Our starting design is a 93-residue minibinder that sits along an exposed strand of its target, a short subunit dehydrogenase, and reaches onto the helices on either side.

Here is the target: MAETVGPIEVLQYSPIPQKNFMRPVLETTPADLVGPVEFSIYGPVAAVHQVLPGMRFLGTGTILFVNGGSAVRPAGRVTGTSIAFAGQAAYAQILHDEVAADGVHVAQLIIPGAIEPGHPRKDPEVLAETLWGLHRDRKGFRTFAEDLDA

And here is the starting binder: SDVLVVIYFDDKVVVVDDDGVVVVVDDEEEIKEVFEELLKSPRVEAIQIMPNIYLLILPPKDPSKRNRAVVFQYPIGLEQVRKIKRDARRRRR

A model of the two together, with the target as the first chain:
């Protein structure tokens, strides 16, 4: 029997946009999509495959996805990232629905704009408390750290 | 302190532990240093899930709790990761 990583309480997946992924839509080629898709679609699936079997066996676990606003409001300056984040969000929603009966909670935090020290909702410590609260409370799927239009 | 949150956002890495200590790094070299420092701990495991993507398995401070996993994007190969861990082991003796 192959040994796996011991059971994981929380997996947190927070891919970052990289500057070399920034392409306007009319300048985006198929090759420009490889990076965003690898980091923000293939990566999440690979990470879940690593941790999900143990969580399902124990009947408990939490998977947290963290994305910027382009996951729900595509941004033309970051075409590949917007596409990949939207795909990741779809995957996360499907996963949330499918594994709830196994006692595994999947949640997504959308952080529009910048992380800002001292901000009432986007201060780093407040964001960390929000993420831990998603794990602790195990309610809902998507939470916004700040209104998209704020 | 156990690491609760690692956020990659807007060219920053934010690390928050369960004591509420916040470390914000916004330089690629400092991000590399955070990853490598975590690797030096004998209780931290790294699993390569994609060529430039690792799961770090982080032990809790409270041994009755289960490990946490965070993703780290880092452009070094698995052999170099193993070397970092071997070198750290030798220094602890």
């Amino acid at each position: 029997m192959a040994e796996t990583v011991g059971p994981i309480e929380v997996l947190q997946y927070s891919p970052i946009p990289q500057k070399n992924f920034m392409r306007p839509v009319l300048e985006t080629t198929p090759a420009d999509l490889v990076g965003p898709v690898e980091f923000s679609i293939y990566g999440p699936v690979a990470a879940v495959h690593q941790v999900l079997p143990g969580m399902r066996f124990l009947g408990t676990g939490t998977i947290l996805f963290v994305n910027g606003g382009s996951a729900v409001r595509p941004a033309g300056r970051v075409t590949g990232t917007s596409i990949a984040f939207a795909g990741q969000a779809a995957y996360a929603q499907i996963l949330h629905d499918e594994v709830a009966a196994d006692g595994v909670h999947v949640a997504q935090l959308i952080i529009p704009g910048a992380i800002e020290p001292g901000h009432p909702r986007k201060d780093p410590e407040v964001l960390a408390e929000t993420l831990w609260g998603l794990h602790r409370d195990r309610k809902g799927f998507r939470t916004f750290a700040e209104d998209l239009d704020a | 302190s156990d690491v609760l949150v690692v956020i990659y956002f807007d060219d920053k890495v934010v690390v928050v532990d369960d004591d509420g200590v916040v470390v914000v790094v916004d330089d690629e070299e400092e991000i590399k240093e955070v990853f490598e420092e975590l690797l030096k701990s004998p209780r931290v495991e790294a699993i390569q899930i994609m060529p430039n993507i690792y799961l770090l398995i982080l032990p809790p401070k409270d041994p009755s709790k289960r490990n946490r996993a965070v993703v780290f994007q880092y452009p070094i190969g698995l052999e170099q990761v193993r070397k970092i861990k071997r070198d750290a082991r030798r220094r602890r003796r």

Every structure and binding effect we discuss is computed, and none should be taken as a laboratory result.

The binder's first and sixth strands form backbone hydrogen bonds along target Glu9 to Ser14. On one side, binder Val5, Ile7 and Phe9 cover a hydrophobic patch including target Ile115, Leu127 and Ala128. On the other, binder Ile53 and Gln73 meet target Phe39. Each round makes replacements in the baseline, the best binder so far.

## Round 1: position 12

We begin with Lys12Gln, and predicted affinity is essentially unchanged. The second-strand lysine has no steady partner, and glutamine only grazes target Pro17 and Ile115. The baseline stays.

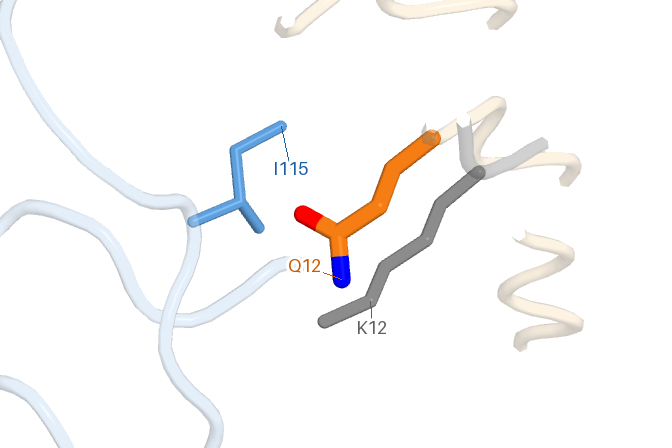
Lys12Gln near target Ile115, with the old side chain gray, the new one orange and target residues blue. In every panel, a dashed line is a polar contact in that particular model; a bond that most other predictions lack is treated as absent in the text.

## Round 2: positions 4, 22 and 66

With Leu4Thr, Val22Ile and Arg66Leu, the modelled interface holds about level, so none is kept. Leucine preserves arginine's contacts with target Pro7 and Glu9, while threonine remains peripheral. The binder shifts, and position 22 lets go of target Pro124 and Glu125. Binder Val15 reaches that proline instead, perhaps compensating.

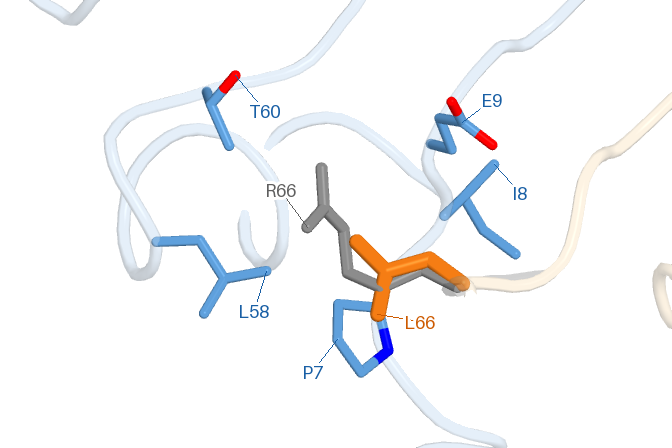
Arg66Leu among target Pro7, Ile8, Glu9, Leu58 and Thr60.

## Round 3: positions 9, 16 and 55

Phe9Glu, Val16Asp and Leu55Phe give lower predicted affinity and are dropped. Position 9 loses target Ile111, Ala114 and Ile115, position 16 loses target Ala128, and the binder shifts. Carboxylates are costly to bury, so they probably suit this greasy surface poorly, although Phe55 gains contacts elsewhere.

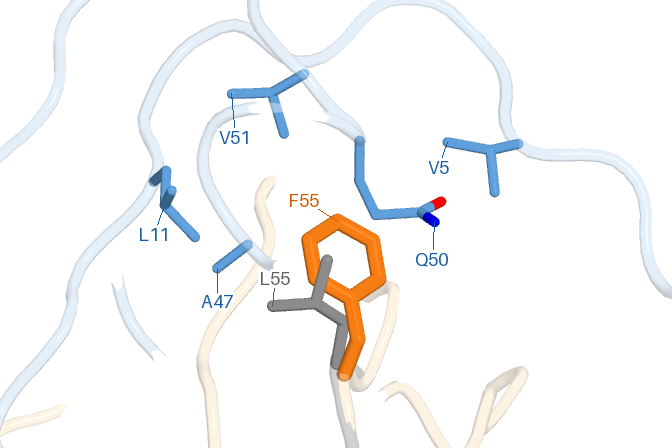
Leu55Phe beside target Leu11, Gln50 and Val51.

## Round 4: positions 9, 12 and 24

Next come Phe9His, Lys12Gln and Val24Phe, and the modelled interface improves. Histidine keeps a ring against target Ile111 and Ile115 while hydrogen bonding to the target backbone at Ile111 and Gly113, which a phenylalanine side chain cannot do. Gln12 now bonds to the backbone of target Ile115. Where Val24 only brushed target Pro124, Phe24 covers target Ile115, Pro117 and Pro124.

All three enter the baseline. Lys12Gln was neutral alone, so the gain probably needs one or both of its companions.

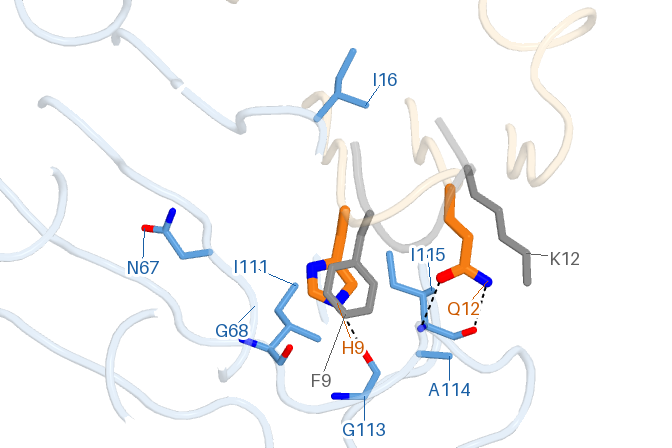
Phe9His and Lys12Gln near target Ile111, Gly113 and Ile115.

## Round 5: positions 5, 10 and 66

Under Val5Ser, Asp10Gly and Arg66Lys, the modelled interface deteriorates. Serine trades valine's contacts with target Ala128 and Trp132 for a hydrogen bond to target Gln12. Lysine lacks arginine's bond to the backbone of target Ile8, and glycine may loosen a binder loop. Any of these could contribute, and we keep none.

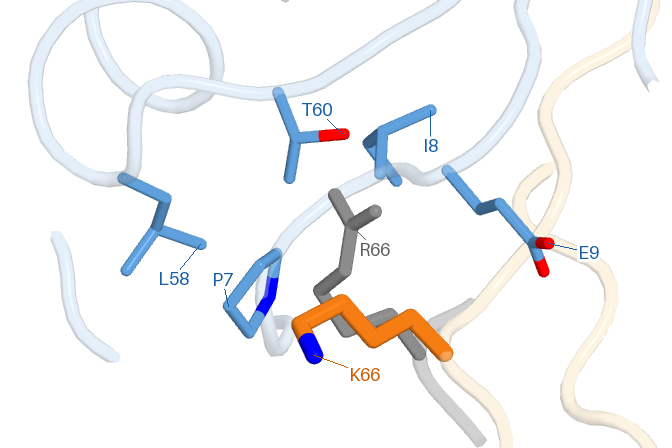
Arg66Lys beside target Pro7, Ile8, Glu9 and Leu58.

## Round 6: positions 45, 55 and 67

For Glu45Gln, Leu55Phe and Asn67Tyr, predicted affinity is lower, and the baseline stands. Locally, things look reasonable: glutamine removes a negative charge near target Glu3, phenylalanine adds target Leu11 and Val51, and tyrosine retains the backbone bond to target Glu9. But binder Leu4 and Val5 lose target Trp132, and binder Ile57 loses target Ile8, suggesting that the added bulk disturbs the fit.

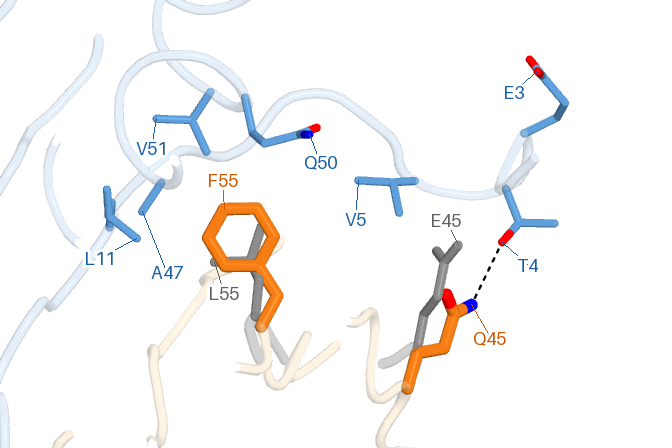
Leu55Phe and Glu45Gln with target Glu3, Leu11, Gln50 and Val51.

## Round 7: position 68

Arg68Asn leaves predicted affinity about the same and is not retained. A salt bridge to target Glu9 and contact with target Trp132 give way to a hydrogen bond with the backbone of target Val10, apparently an even exchange.

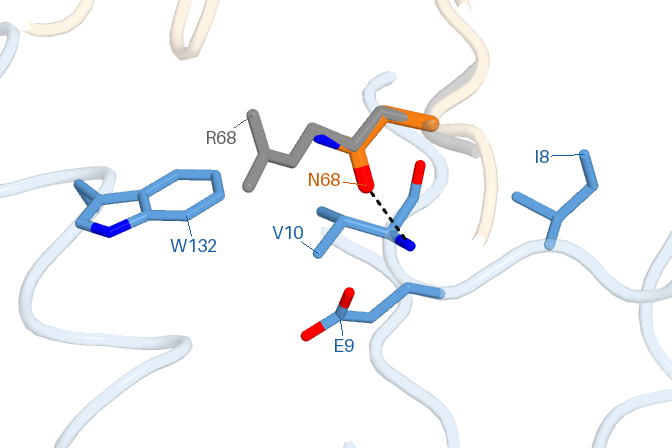
Arg68Asn near target Glu9, Val10 and Trp132.

## Round 8: position 6

After Val6Leu, the modelled interface is no better or worse. Both residues hold target Gln12 through a backbone hydrogen bond, which plausibly explains why the extra carbon matters little. Valine stays.

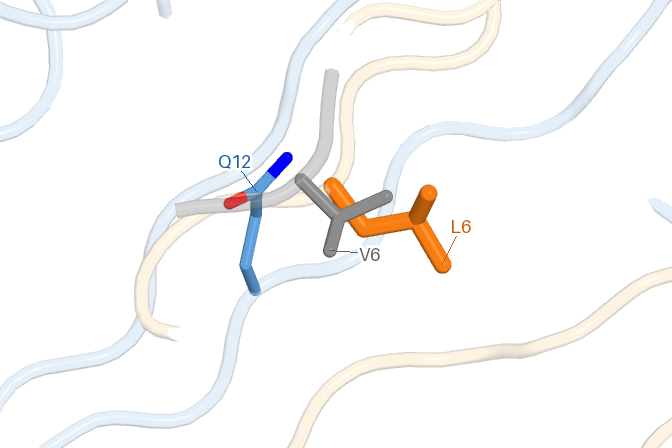
Val6Leu beside target Gln12.

## Round 9: position 47

Ile47Met makes no appreciable difference to predicted affinity. On the fourth strand, isoleucine skims target Glu3 and Val5, whereas methionine rests against target Val5 and Gln50. Closer contact brings no evident benefit here, and the baseline remains.

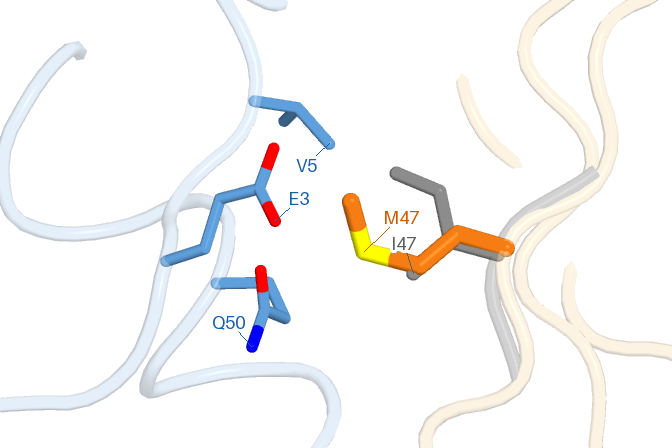
Ile47Met among target Glu3, Val5 and Gln50.

## Round 10: position 8

With Tyr8Leu, predicted affinity is higher. Tyrosine lay against target Ser14 and Ile16; leucine stays against that serine and gains a backbone hydrogen bond to it. The smaller side chain may let the first strand settle more closely. This replacement earns the credit alone and joins the baseline.

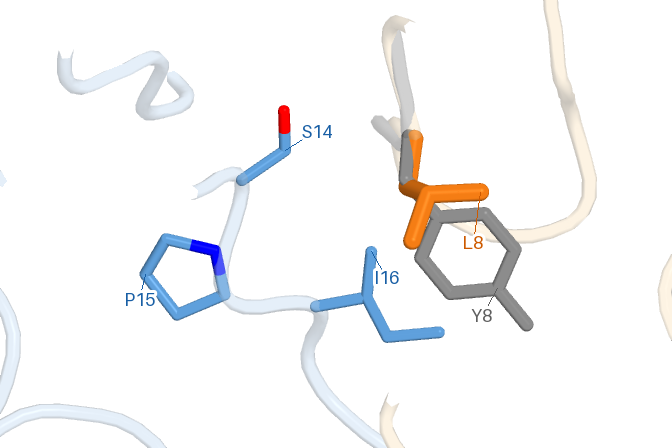
Tyr8Leu alongside target Ser14, Pro15 and Ile16.

## Round 11: positions 5, 10 and 53

Now we take Val5Gln, Asp10Asn and Ile53Met, and the modelled interface deteriorates. Gln5 and Asn10 bond to the target backbone at Ala128 and Gly113, respectively, and Met53 broadens its contacts around target Phe39. However, position 5 loses target Trp132, and binder Leu4 loses its backbone bond to target Gln12. Those losses may outweigh the gains, and the set is discarded.

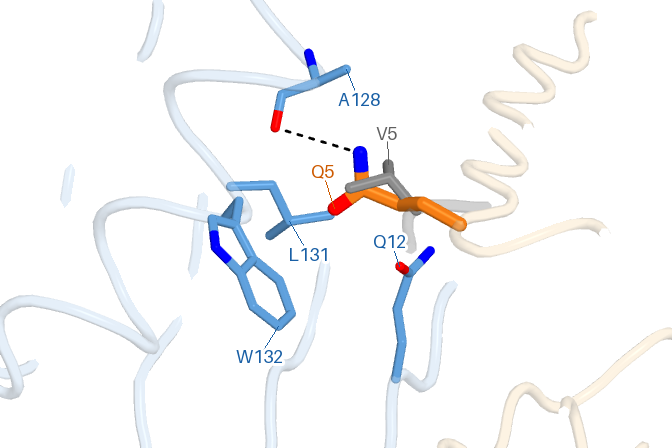
Val5Gln near target Gln12, Ala128, Leu131 and Trp132.

## Round 12: positions 4, 51 and 73

Leu4Phe, Pro51Thr and Gln73Arg yield far lower predicted affinity and are all set aside. Arginine reaches target Phe21 but gives up glutamine's bonds to the target backbone at Ile16 and Phe39. Position 51 loses its faint contact with target Phe39. Binder positions 4 and 8 also lose their backbone bonds to target Gln12 and Ser14, so weakened strand pairing is a plausible contributor.

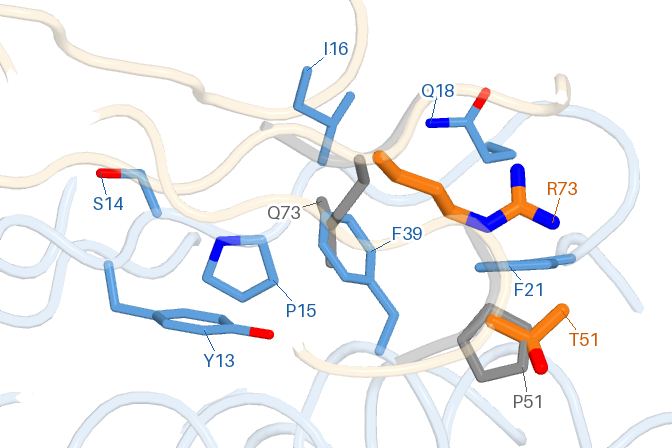
Gln73Arg and Pro51Thr with target Pro15, Ile16, Phe21 and Phe39.

## Round 13: positions 3, 24 and 53

When we combine Val3Ile, Phe24Val and Ile53Gln, the modelled interface deteriorates, so the baseline holds. Position 3 remains without a steady partner, and Gln53 adds hydrogen bonds to target Tyr13 and Glu38. But shrinking position 24 forfeits its contacts with target Ile115 and Pro117, and the first strand loses target Trp132 and Leu127. Reduced hydrophobic contact is a likely cost.

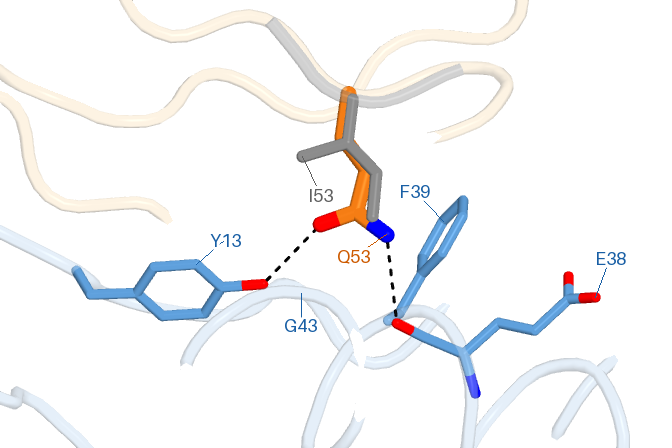
Ile53Gln among target Tyr13, Glu38, Phe39 and Gly43.

## Round 14: positions 17, 53 and 73

Asp17Tyr, Ile53Met and Gln73Asn bring higher predicted affinity and become part of the baseline. Isoleucine met only target Phe39, while flexible methionine also reaches target Tyr13, Pro15 and Gly43. Asparagine stays against target Pro15 and Phe39, though without glutamine's hydrogen bonds. Position 17 has no steady contact before or after.

Methionine's fit is a tempting explanation, but it also appeared in the losing set of round 11, and we never see it alone.

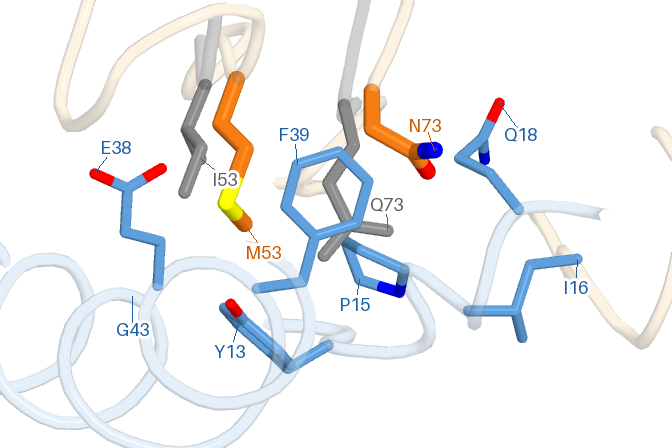
Gln73Asn and Ile53Met around target Tyr13, Pro15, Phe39 and Gly43.

## Round 15: positions 8, 24 and 50

With Leu8Ser, Phe24Asp and Met50Val, predicted affinity is lower, and none carries forward. Serine touches target Pro17 but gives up leucine's hold on target Ser14 to Ile16. Aspartate abandons the nonpolar patch that Phe24 covered, and valine keeps target Tyr42 but loses target Glu38. Small polar residues probably serve positions 8 and 24 poorly.

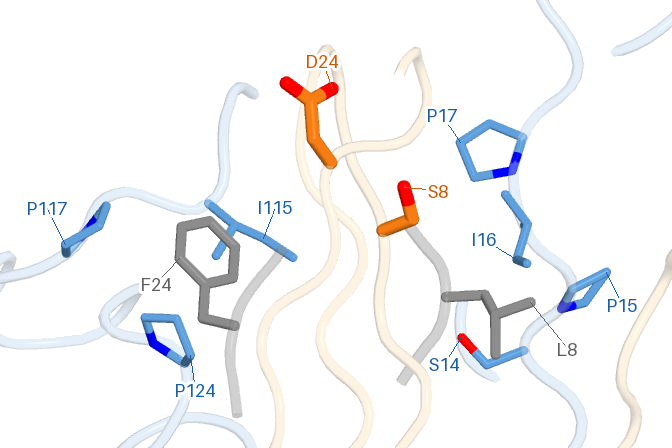
Leu8Ser and Phe24Asp with target Ser14 to Pro17, Ile115, Pro117 and Pro124.

## What the predictions favor

The best design comes from round 14, with far higher predicted affinity than the start. It carries Tyr8Leu, Phe9His, Lys12Gln, Asp17Tyr, Val24Phe, Ile53Met and Gln73Asn.

Here is its sequence: SDVLVVILHDDQVVVVYDDGVVVFVDDEEEIKEVFEELLKSPRVEAIQIMPNMYLLILPPKDPSKRNRAVVFNYPIGLEQVRKIKRDARRRRR

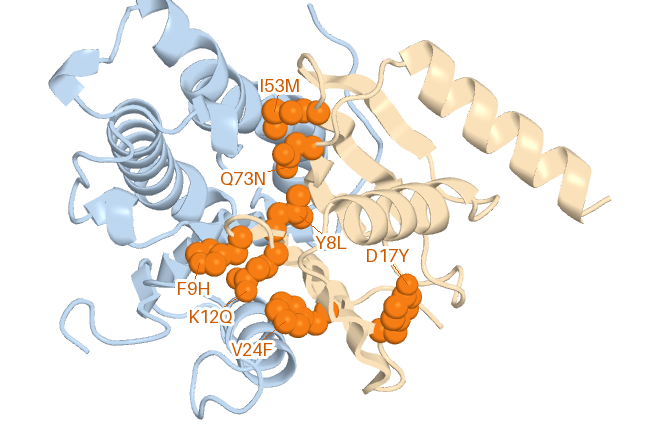
The final complex, with the target pale blue, the binder pale orange and the replaced side chains as orange spheres.

The predictions favor a binder whose first and sixth strands keep their backbone bonds along target Glu9 to Ser14. Leucine at position 8 supports that pairing and is our only isolated gain.

The remaining preferences are inferred from combinations. Facing target Ala128 and Trp132, the predictions favor a small hydrophobic residue such as Val5, with Ile7 and Val16 covering the same helix. Around target Ile115, they favor His9 and Gln12 bonding to the backbone, with aromatic Phe24 over the nearby prolines. Around target Phe39, they favor flexible, nonpolar Met53 beside compact Asn73.

They disfavor sets that put acids at binder positions 9, 16 or 24, polar residues at 5, phenylalanine at 55 or arginine at 73. Above all, they argue against gaining a new contact at the expense of strand pairing or hydrophobic cover.